# A minibinder for molybdopterin adenylyltransferase

How does a small protein grip a surface made largely of glycine, proline, serine and threonine? Such residues offer little bulk to hold, and their backbone and hydroxyl groups give up water only at a cost. That is the problem posed by this site on a molybdopterin adenylyltransferase from the Terrabacteria group, where a few charged side chains add to the mix.

Here is the target: MDSTLRSARVIVASTRAATGQYPDKTGPVIVEWLGAQDFRVGEPIVVPDGDTVGAAIRAAVSDGVSLVITTGGTGLSPTDATPEQTVPLLDYQIPGLADAIRRSGLPTVPTSILSRGVCGVAGRTLVVNLPGSTGGVRDGLAVLDGVLGHALDQIGGGDHV

And here is the starting binder, 85 residues long: MRKLTRDEIVALMKEYGFDDEEAEETALNLIILNVLSNGGSPEYIGRYYPNPYEQFKAVARYYMGDDDDEEIDELWEALREAQAQ

Computed backbone of the complex, before any changes:
């Protein structure tokens, strides 16, 4: 891995995947996409829903990665807690990005707008919540692709341009 | 063709590789979009999809993934057969 590349972290919020009851379908998709975007990224970090997600995000921010992408835990289920674990870590939110991501499922899946995912900035890290479905992940990555480079440039201080 | 219940759709989807959550979400969206009705979703056919099968396939691929087209095709046939009963 070239150490001059931007770094990213992939966090999978899934109790079933974390306990081995179900394979993680979305983490590998995100890692592959990040590799194609020339990010330095490791294997997905698969954790149960809840405070373990917040702990994983905090660790990634403390490690100074440029980008954290989470997948899962953004629905209406009582166990979905990724947004509540993300928001307290953010200096500010980017509501338009989160909205574009959830709306990208339209017209294919009307329920995509029920996603409670958030996007925001913590220190110099962009944090993006993606849904837990593979289609939601692929659609969300396509939205991010259009703006990611500019966003990371700005968060890094644009190096004062 | 009879109208399938959500539970019938979910049960068939689980036979074809969907997990519980994927099957519930897929079934719900197919019902909301009226995909399995006569002629499909008139608000969508011709505008976004050429026919009800393509609309069904788009919904199923959203949850199941791009690599499962053979299973998605078999699921479509199973749903249509169940409706004919």
């Amino acid at each position: 891995m070239d150490s001059t590349l931007r770094s990213a972290r992939v966090i999978v919020a899934s109790t079933r995947a974390a306990t081995g009851q179900y394979p993680d379908k979305t983490g590998p998709v995100i890692v592959e996409w990040l590799g194609a975007q020339d990010f330095r990224v490791g294997e997905p970090i698969v954790v149960p829903d809840g405070d373990t997600v917040g702990a994983a995000i905090r660790a990634a921010v403390s490690d100074g990665v440029s980008l954290v992408i989470t997948t899962g835990g953004t629905g209406l289920s009582p166990t979905d807690a990724t947004p509540e674990q993300t928001v307290p870590l953010l200096d500010y939110q980017i509501p338009g990005l989160a909205d574009a991501i959830r709306r990208s499922g339209l017209p294919t899946v009307p329920t995509s707008i029920l996603s409670r995912g958030v996007c925001g900035v913590a220190g110099r890290t962009l944090v993006v919540n993606l849904p837990g479905s593979t289609g939601g992940v692929r659609d969300g990555l396509a939205v991010l692709d259009g703006v990611l480079g500019h966003a990371l440039d700005q968060i890094g201080g644009g190096d004062h341009v | 063709m009879r109208k399938l219940t959500r539970d019938e759709i979910v049960a068939l989807m689980k036979e074809y590789g969907f997990d519980d959550e994927e099957a519930e979400e897929t079934a719900l969206n197919l019902i909301i979009l009226n995909v399995l009705s006569n002629g499909g979703s008139p608000e969508y056919i011709g505008r976004y999809y050429p026919n009800p099968y393509e609309q069904f396939k788009a919904v199923a691929r959203y949850y199941m993934g791009d690599d499962d087209d053979e299973e998605i095709d078999e699921l479509w046939e199973a749903l249509r057969e169940a409706q004919a009963q």

Every structure and binding outcome we discuss is computed by a predictive model, and none is measured. A script chooses the mutations, which are all in the binder. Each variant is built on the best design so far, which we call the reference, and compared with it.

At the outset, binder helix 2 lies against target Val109, Pro110 and Thr111. Tyr62 and Tyr63 of binder helix 3 meet target Val109 and Ser133. On the flanks, binder Asp19, Glu22 and Asp66 pair with target Arg16, Lys25 and Arg138, respectively.

## The acidic flank and the helical faces

Introduced into the binder, p.Asp19Ile gives a predicted affinity that is severely compromised. Asp19, in a loop, forms a salt bridge with target Arg16 and both hydrogen bonds to and rests against target Tyr22. Isoleucine keeps only the nonpolar contact with the ring. We can infer that a hydrocarbon is a poor substitute for a carboxylate beside these polar groups.

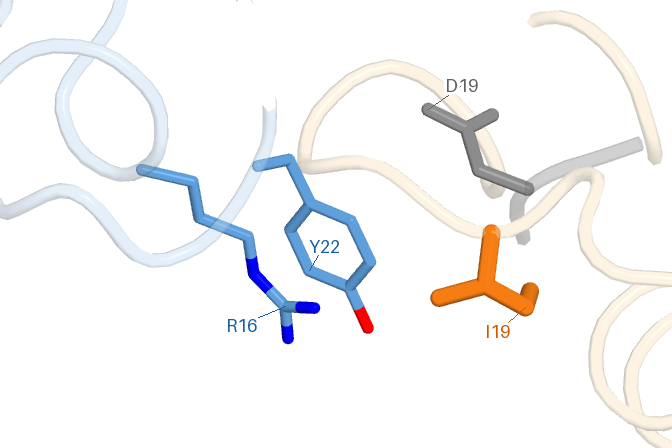
Binder p.Asp19Ile with target Arg16 and Tyr22, showing the old side chain in gray, the new one in orange and target residues in blue. Dashes in these pictures mark polar contacts in a single prediction; the description keeps to bonds found in a majority of the models.

Introduced into the reference, p.Leu33Ala with p.Tyr62His produces a large loss in predicted binding. On helix 2, alanine no longer reaches target Pro110 as leucine does. Histidine retains the contacts with target Val109 and Gly135, including the backbone hydrogen bond, and makes hydrogen bonds to target Ser133 and the Gly136 backbone where tyrosine simply packs. Those bonds apparently cannot make up for the lost packing, but we cannot divide the blame between the mutations.

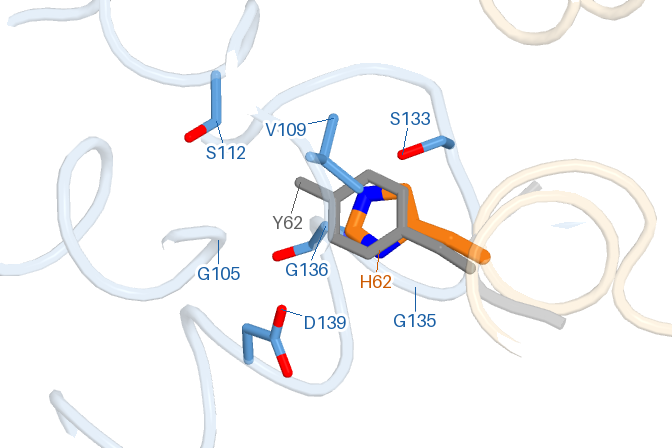
Binder p.Tyr62His near target Val109, Ser133, Gly135 and Gly136.

Under p.Tyr62Arg alone, modelled binding is far worse. Tyr62 spreads across target Val109, Ser133, Gly135 and Gly136, whereas with arginine the model cannot place the binder reliably. Glycines leave the backbone exposed for a flat ring to lie on, and a flexible, charged chain probably covers it poorly.

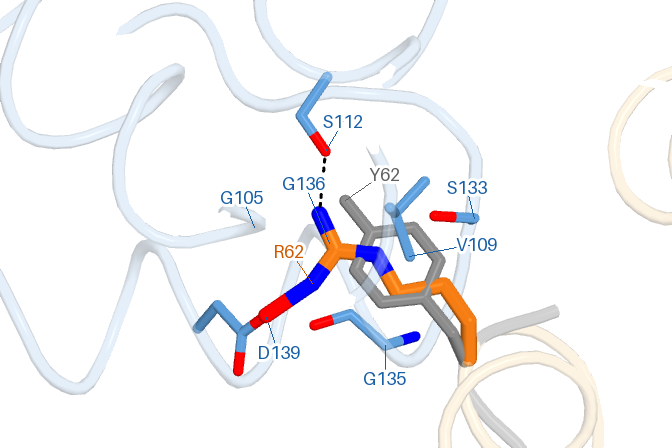
Binder p.Tyr62Arg with target Val109, Ser133, Gly135 and Gly136.

The pair p.Asp19Tyr and p.Ile32Val seems, in the prediction, to hurt binding badly. It removes the carboxylate facing target Arg16 and Tyr22 and shortens a helix 2 side chain that leans on target Pro110. No trustworthy arrangement emerges, so we have no new contacts to read, and either change could be responsible.

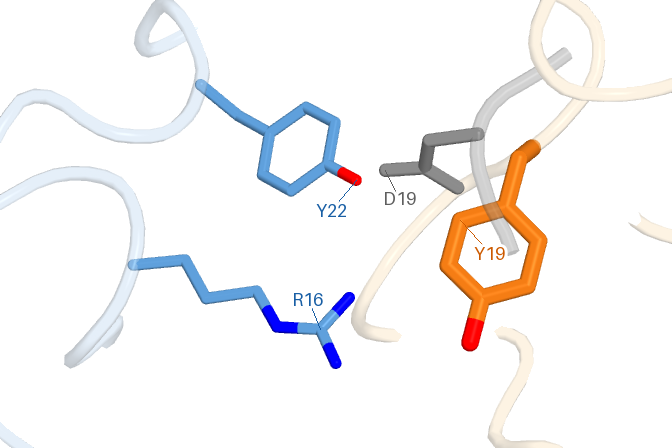
Binder p.Asp19Tyr beside target Arg16 and Tyr22.

The p.Tyr62Glu variant, modelled with the target, is seemingly a much weaker binder. The ring over target Val109 and the glycines is gone, and the docking is again uncertain. Since both charges fare badly here, the likelier cause is loss of the broad, neutral ring, whichever charge replaces it.

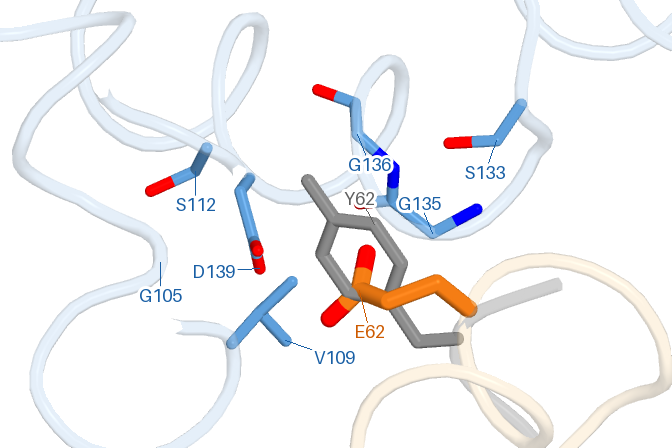
Binder p.Tyr62Glu near target Val109, Gly135, Gly136 and Asp139.

The binder bearing p.Glu22Asp and p.Leu33Arg underperforms the reference by a wide predicted margin. Glu22, on helix 2, hydrogen bonds to target Tyr22 and pairs with target Lys25; the shorter aspartate only grazes that lysine. Arg33 still meets target Pro110 and adds a hydrogen bond to the backbone of target Pro107. Putting a charge beside proline may cost more than that bond returns, though this pair alone cannot tell us.

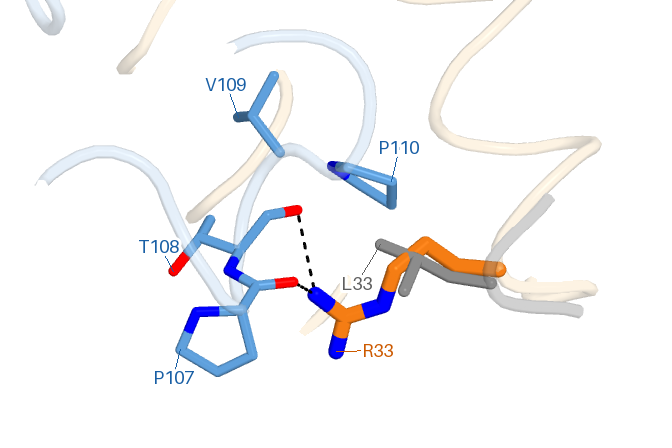
Binder p.Leu33Arg with target Pro107, Thr108, Val109 and Pro110.

On its own, p.Glu22Asp gives a predicted affinity that is essentially conserved. Aspartate gives up the hydrogen bond and the salt bridge, and just brushes target Tyr22. These interactions therefore seem dispensable, which points to Arg33 as the main liability in the previous variant.

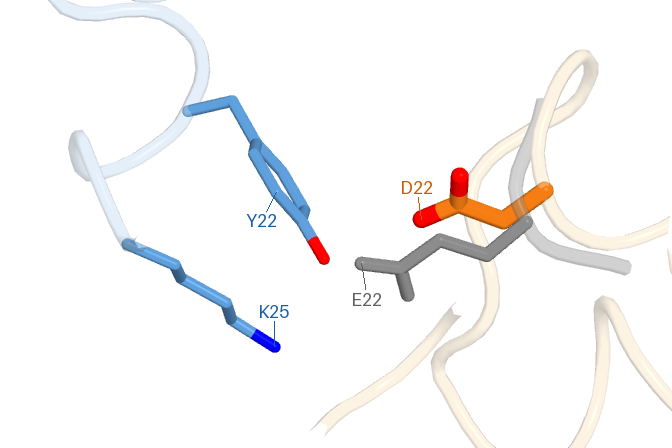
Binder p.Glu22Asp beside target Tyr22 and Lys25.

Introduced together, p.Asp19Ile and p.Val59Thr produce a steep loss in computed binding. Val59, on helix 3, has only a glancing contact with target Thr108 and Val109, and the variant has no dependable placement. Removing the acid near target Arg16 is already very costly alone, so we learn little about threonine beyond its failure to compensate.

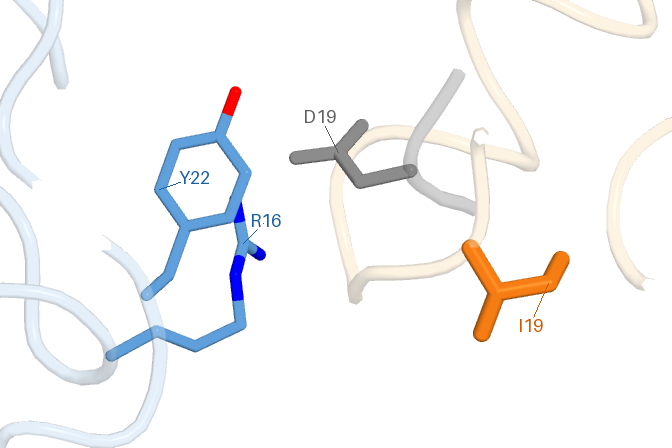
Binder p.Asp19Ile with target Arg16 and Tyr22.

## The rim at target Lys25, Thr111 and Arg16

Under p.Asp68Tyr, predicted binding is better, and this variant becomes the reference. Asp68, in the loop after helix 3, has no lasting contact with the target, while tyrosine settles against target Lys25. Lysine has a long hydrocarbon stem below its charge, and an aromatic ring can suit both parts. That is a plausible, though unproven, source of the gain.

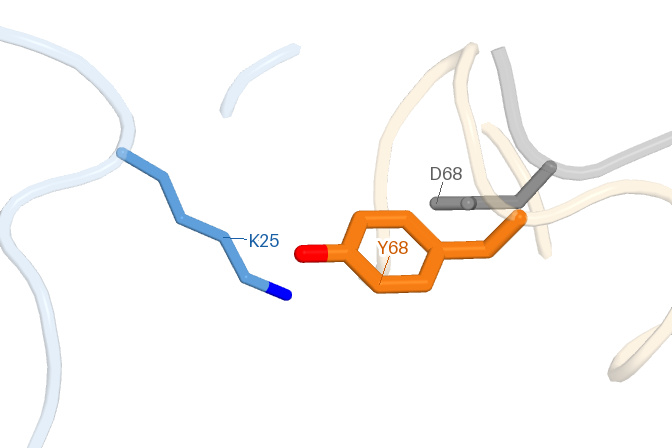
Binder p.Asp68Tyr beside target Lys25.

The pair p.Tyr16His and p.Leu28Ala seems to help modelled binding, and both are carried forward with Tyr68. Binder position 16, on helix 1, makes no persistent target contact with either side chain. On helix 2, Leu28 touches target Thr111 and alanine does not. The contacts do not explain the gain, and neither mutation can claim it alone.

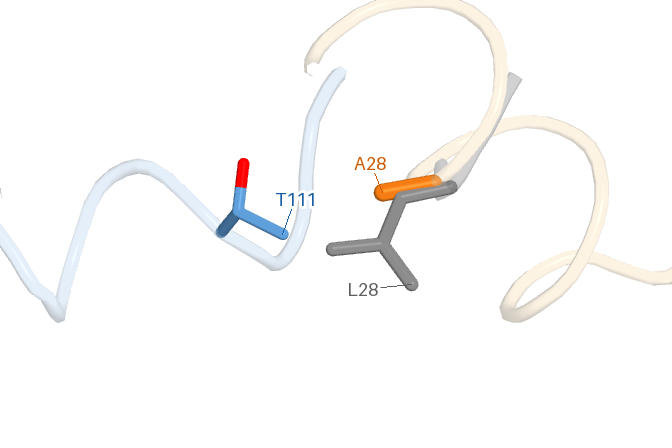
Binder p.Leu28Ala near target Thr111.

The p.Asp19Glu variant, modelled in the complex, is seemingly no different as a binder, so we keep aspartate. In the current reference, Asp19 only rests against target Tyr22. Glutamate does that too and recovers the salt bridge to target Arg16, while binder Tyr44 picks up a contact with target Pro107. Set beside isoleucine, this suggests that an acidic side chain suits the position, while the particular salt bridge adds little.

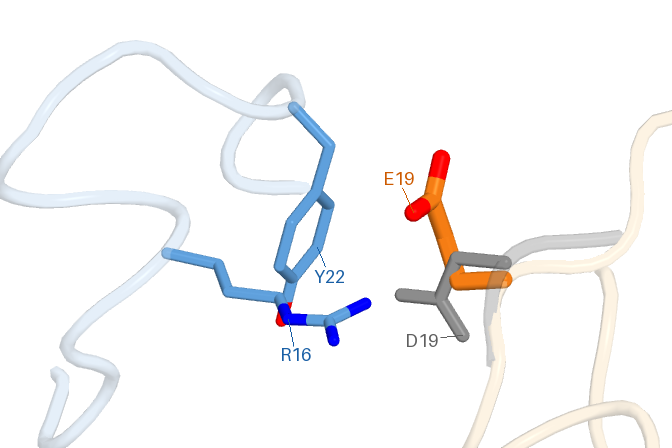
Binder p.Asp19Glu with target Arg16 and Tyr22.

## Helix 3 and the neighbouring loops

The binder bearing p.Tyr49Asp and p.Tyr63Arg falls far below the reference in predicted binding. Loop residue 49 loses its faint contact with target Thr108. Tyr63 by now hydrogen bonds to target Thr111 as well as lying against Val109 and Ser133. Arginine keeps only Ser133 of these and adds a hydrogen bond involving backbone with target Thr134.

The effects spread: binder Tyr48 leaves target Pro107, Tyr62 leaves target Gly105, and Met64 loses its backbone hydrogen bond to target Lys25. Tyr63 may help seat the whole interface, although Asp49 could contribute to the loss.

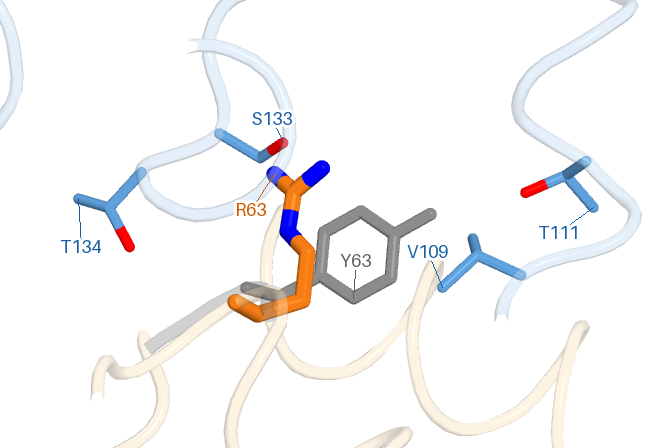
Binder p.Tyr63Arg with target Val109, Thr111, Ser133 and Thr134.

Introduced into the binder, p.Phe18Gln with p.Tyr62Ser gives a sharply compromised predicted affinity. Phe18, in a loop, scarcely meets target Tyr22, whereas Tyr62 covers target Gly105, Val109, Ser133, Gly135 and Gly136. The model finds no convincing position for this variant. Serine offers a hydroxyl without the ring, so it is the natural suspect, but the glutamine is untested alone.

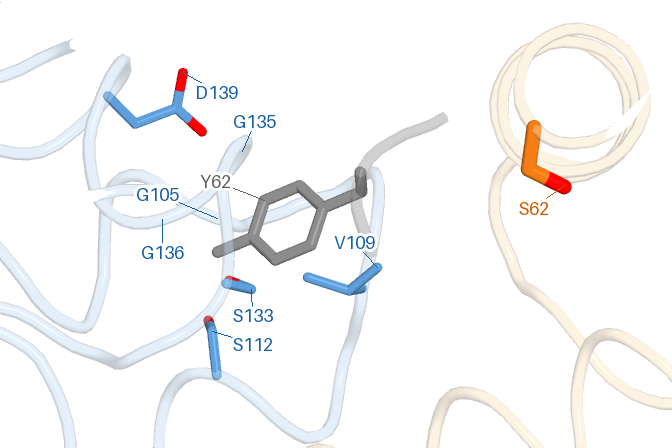
Binder p.Tyr62Ser, overlaid on the reference pose, with target Gly105, Val109, Ser133, Gly135 and Gly136.

Introduced into the reference, the reversion p.Tyr68Asp produces no net change in predicted binding, and tyrosine stays. The contact with target Lys25 disappears, as does the salt bridge between binder Asp66 and target Arg138. So we must temper our earlier explanation: with His16 and Ala28 present, the ring's benefit is no longer evident, and that salt bridge looks optional too.

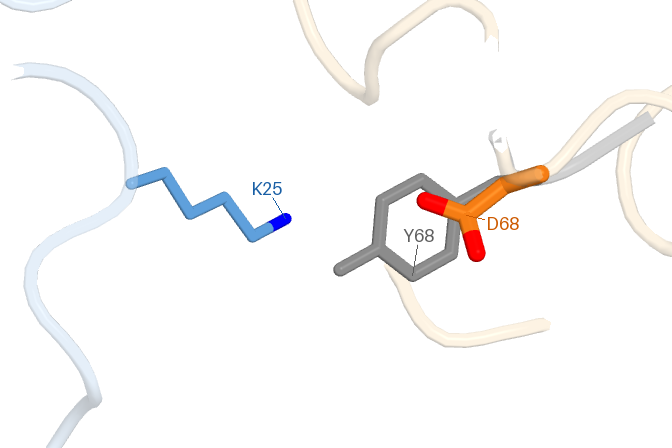
Binder p.Tyr68Asp beside target Lys25.

## The stretch from target Pro107 to Thr111

Under p.Asn29His, computed binding is much worse. Asn29, on helix 2, fits against target Val109, Pro110 and Thr111, hydrogen bonding to both the backbone and side chain of that threonine. Histidine keeps Val109 but bonds instead to the backbone of target Thr108.

Binder Tyr49 gains contact with target Thr108, while Ile32, Tyr62 and Tyr63 lose target Pro110, Gly105 and Val109, respectively. A small amide can donate and accept hydrogen bonds in a tight space; the bulkier ring probably misses that geometry and shifts its neighbours.

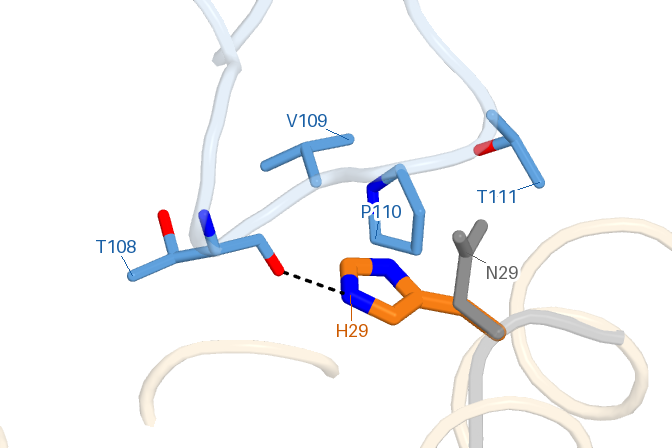
Binder p.Asn29His with target Thr108, Val109, Pro110 and Thr111.

The pair p.Tyr48Leu and p.Tyr62Glu seems, by prediction, to hurt binding greatly. Leucine preserves the loop's contact with target Pro107. Glutamate retains only target Val109 from tyrosine's footprint and sits near the like charge of target Asp139. Binder Asp66 and Tyr68 also lose target Arg138 and Lys25. Glu62 is very damaging alone, so it could account for this, with repulsion perhaps compounding the missing ring.

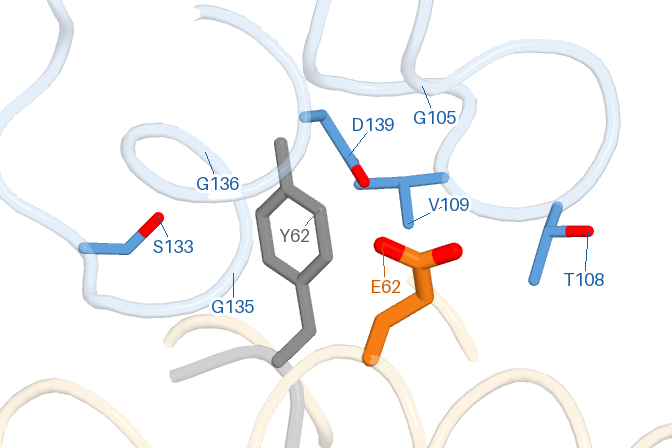
Binder p.Tyr62Glu with target Val109, Ser133, Gly135, Gly136 and Asp139.

The variant with p.Glu22Asp and p.Tyr48Arg is seemingly a weaker binder in the model. Asp22 keeps the salt bridge to target Lys25 but lets go of target Tyr22. Arg48 still touches target Pro107, while binder Met64 and Tyr68 both lose target Lys25. Since Asp22 is neutral in the starting design, suspicion falls on exchanging a ring for a charge beside proline, though the background has changed since then.

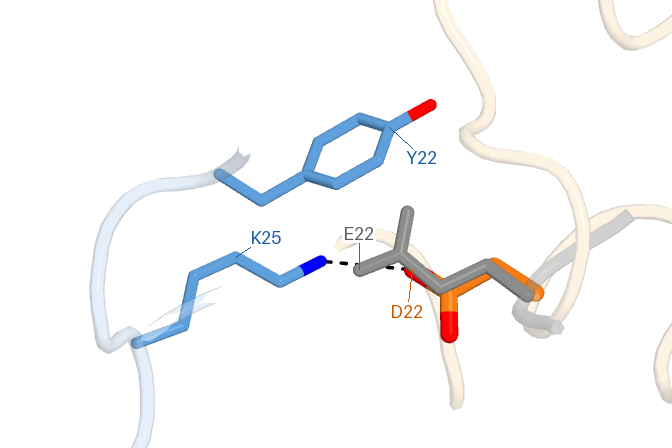
Binder p.Glu22Asp with target Tyr22 and Lys25.

The binder bearing p.Ile32Tyr is predicted to underperform the reference severely. Both side chains lie against target Pro110, and binder Ile45 even gains a contact with target Thr108. The contacts alone do not account for the loss; perhaps the larger ring fits awkwardly between helix 2 and the proline.

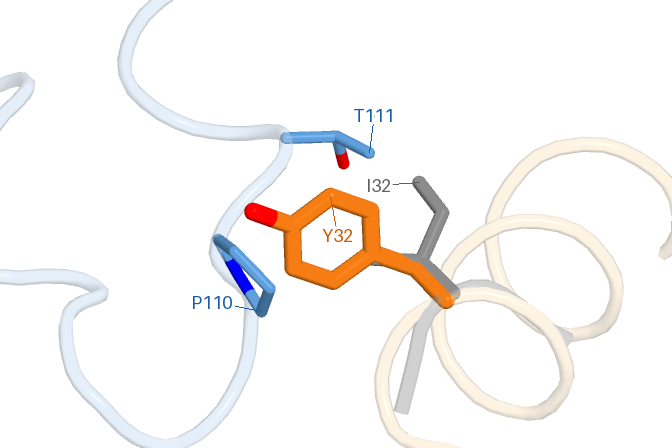
Binder p.Ile32Tyr beside target Pro110 and Thr111.

## What the target asks of a binder

The best design overall carries p.Tyr16His, p.Leu28Ala and p.Asp68Tyr. It is predicted to bind better than the start, and its interface is modelled with confidence.

Its sequence is: MRKLTRDEIVALMKEHGFDDEEAEETAANLIILNVLSNGGSPEYIGRYYPNPYEQFKAVARYYMGDDYDEEIDELWEALREAQAQ

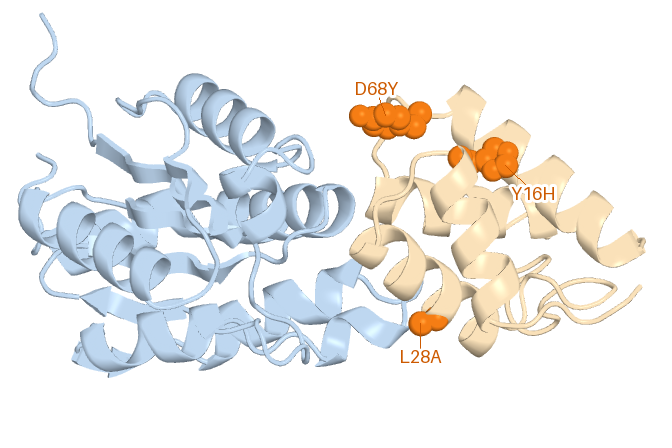
The whole final complex, with the target pale blue, the binder pale orange and the side chains that differ from the start as orange spheres.

The predictions favor a core built around binder Tyr62 and Asn29. Position 62 wants a broad, neutral ring over target Val109, Ser133 and the glycines. Position 29 wants a compact amide that hydrogen bonds to target Thr111. Around them, the models prefer medium aliphatic side chains at 32 and 33 against target Pro110, and tyrosines at 63 and 48, although the evidence for 33, 48 and 63 comes from paired mutations.

At the rim, the predictions favor an acid at binder position 19, near target Arg16 and Tyr22, and accept either acid there or at 22. His16 and Ala28 help as a pair, while the benefit of Tyr68 depends on the background.

They argue against a hydrophobic residue at 19, charges in place of the core tyrosines or beside the target's prolines, and bulkier rings at 29 or 32. Above all, they favor preserving the close fit of the core over trading it for an extra hydrogen bond.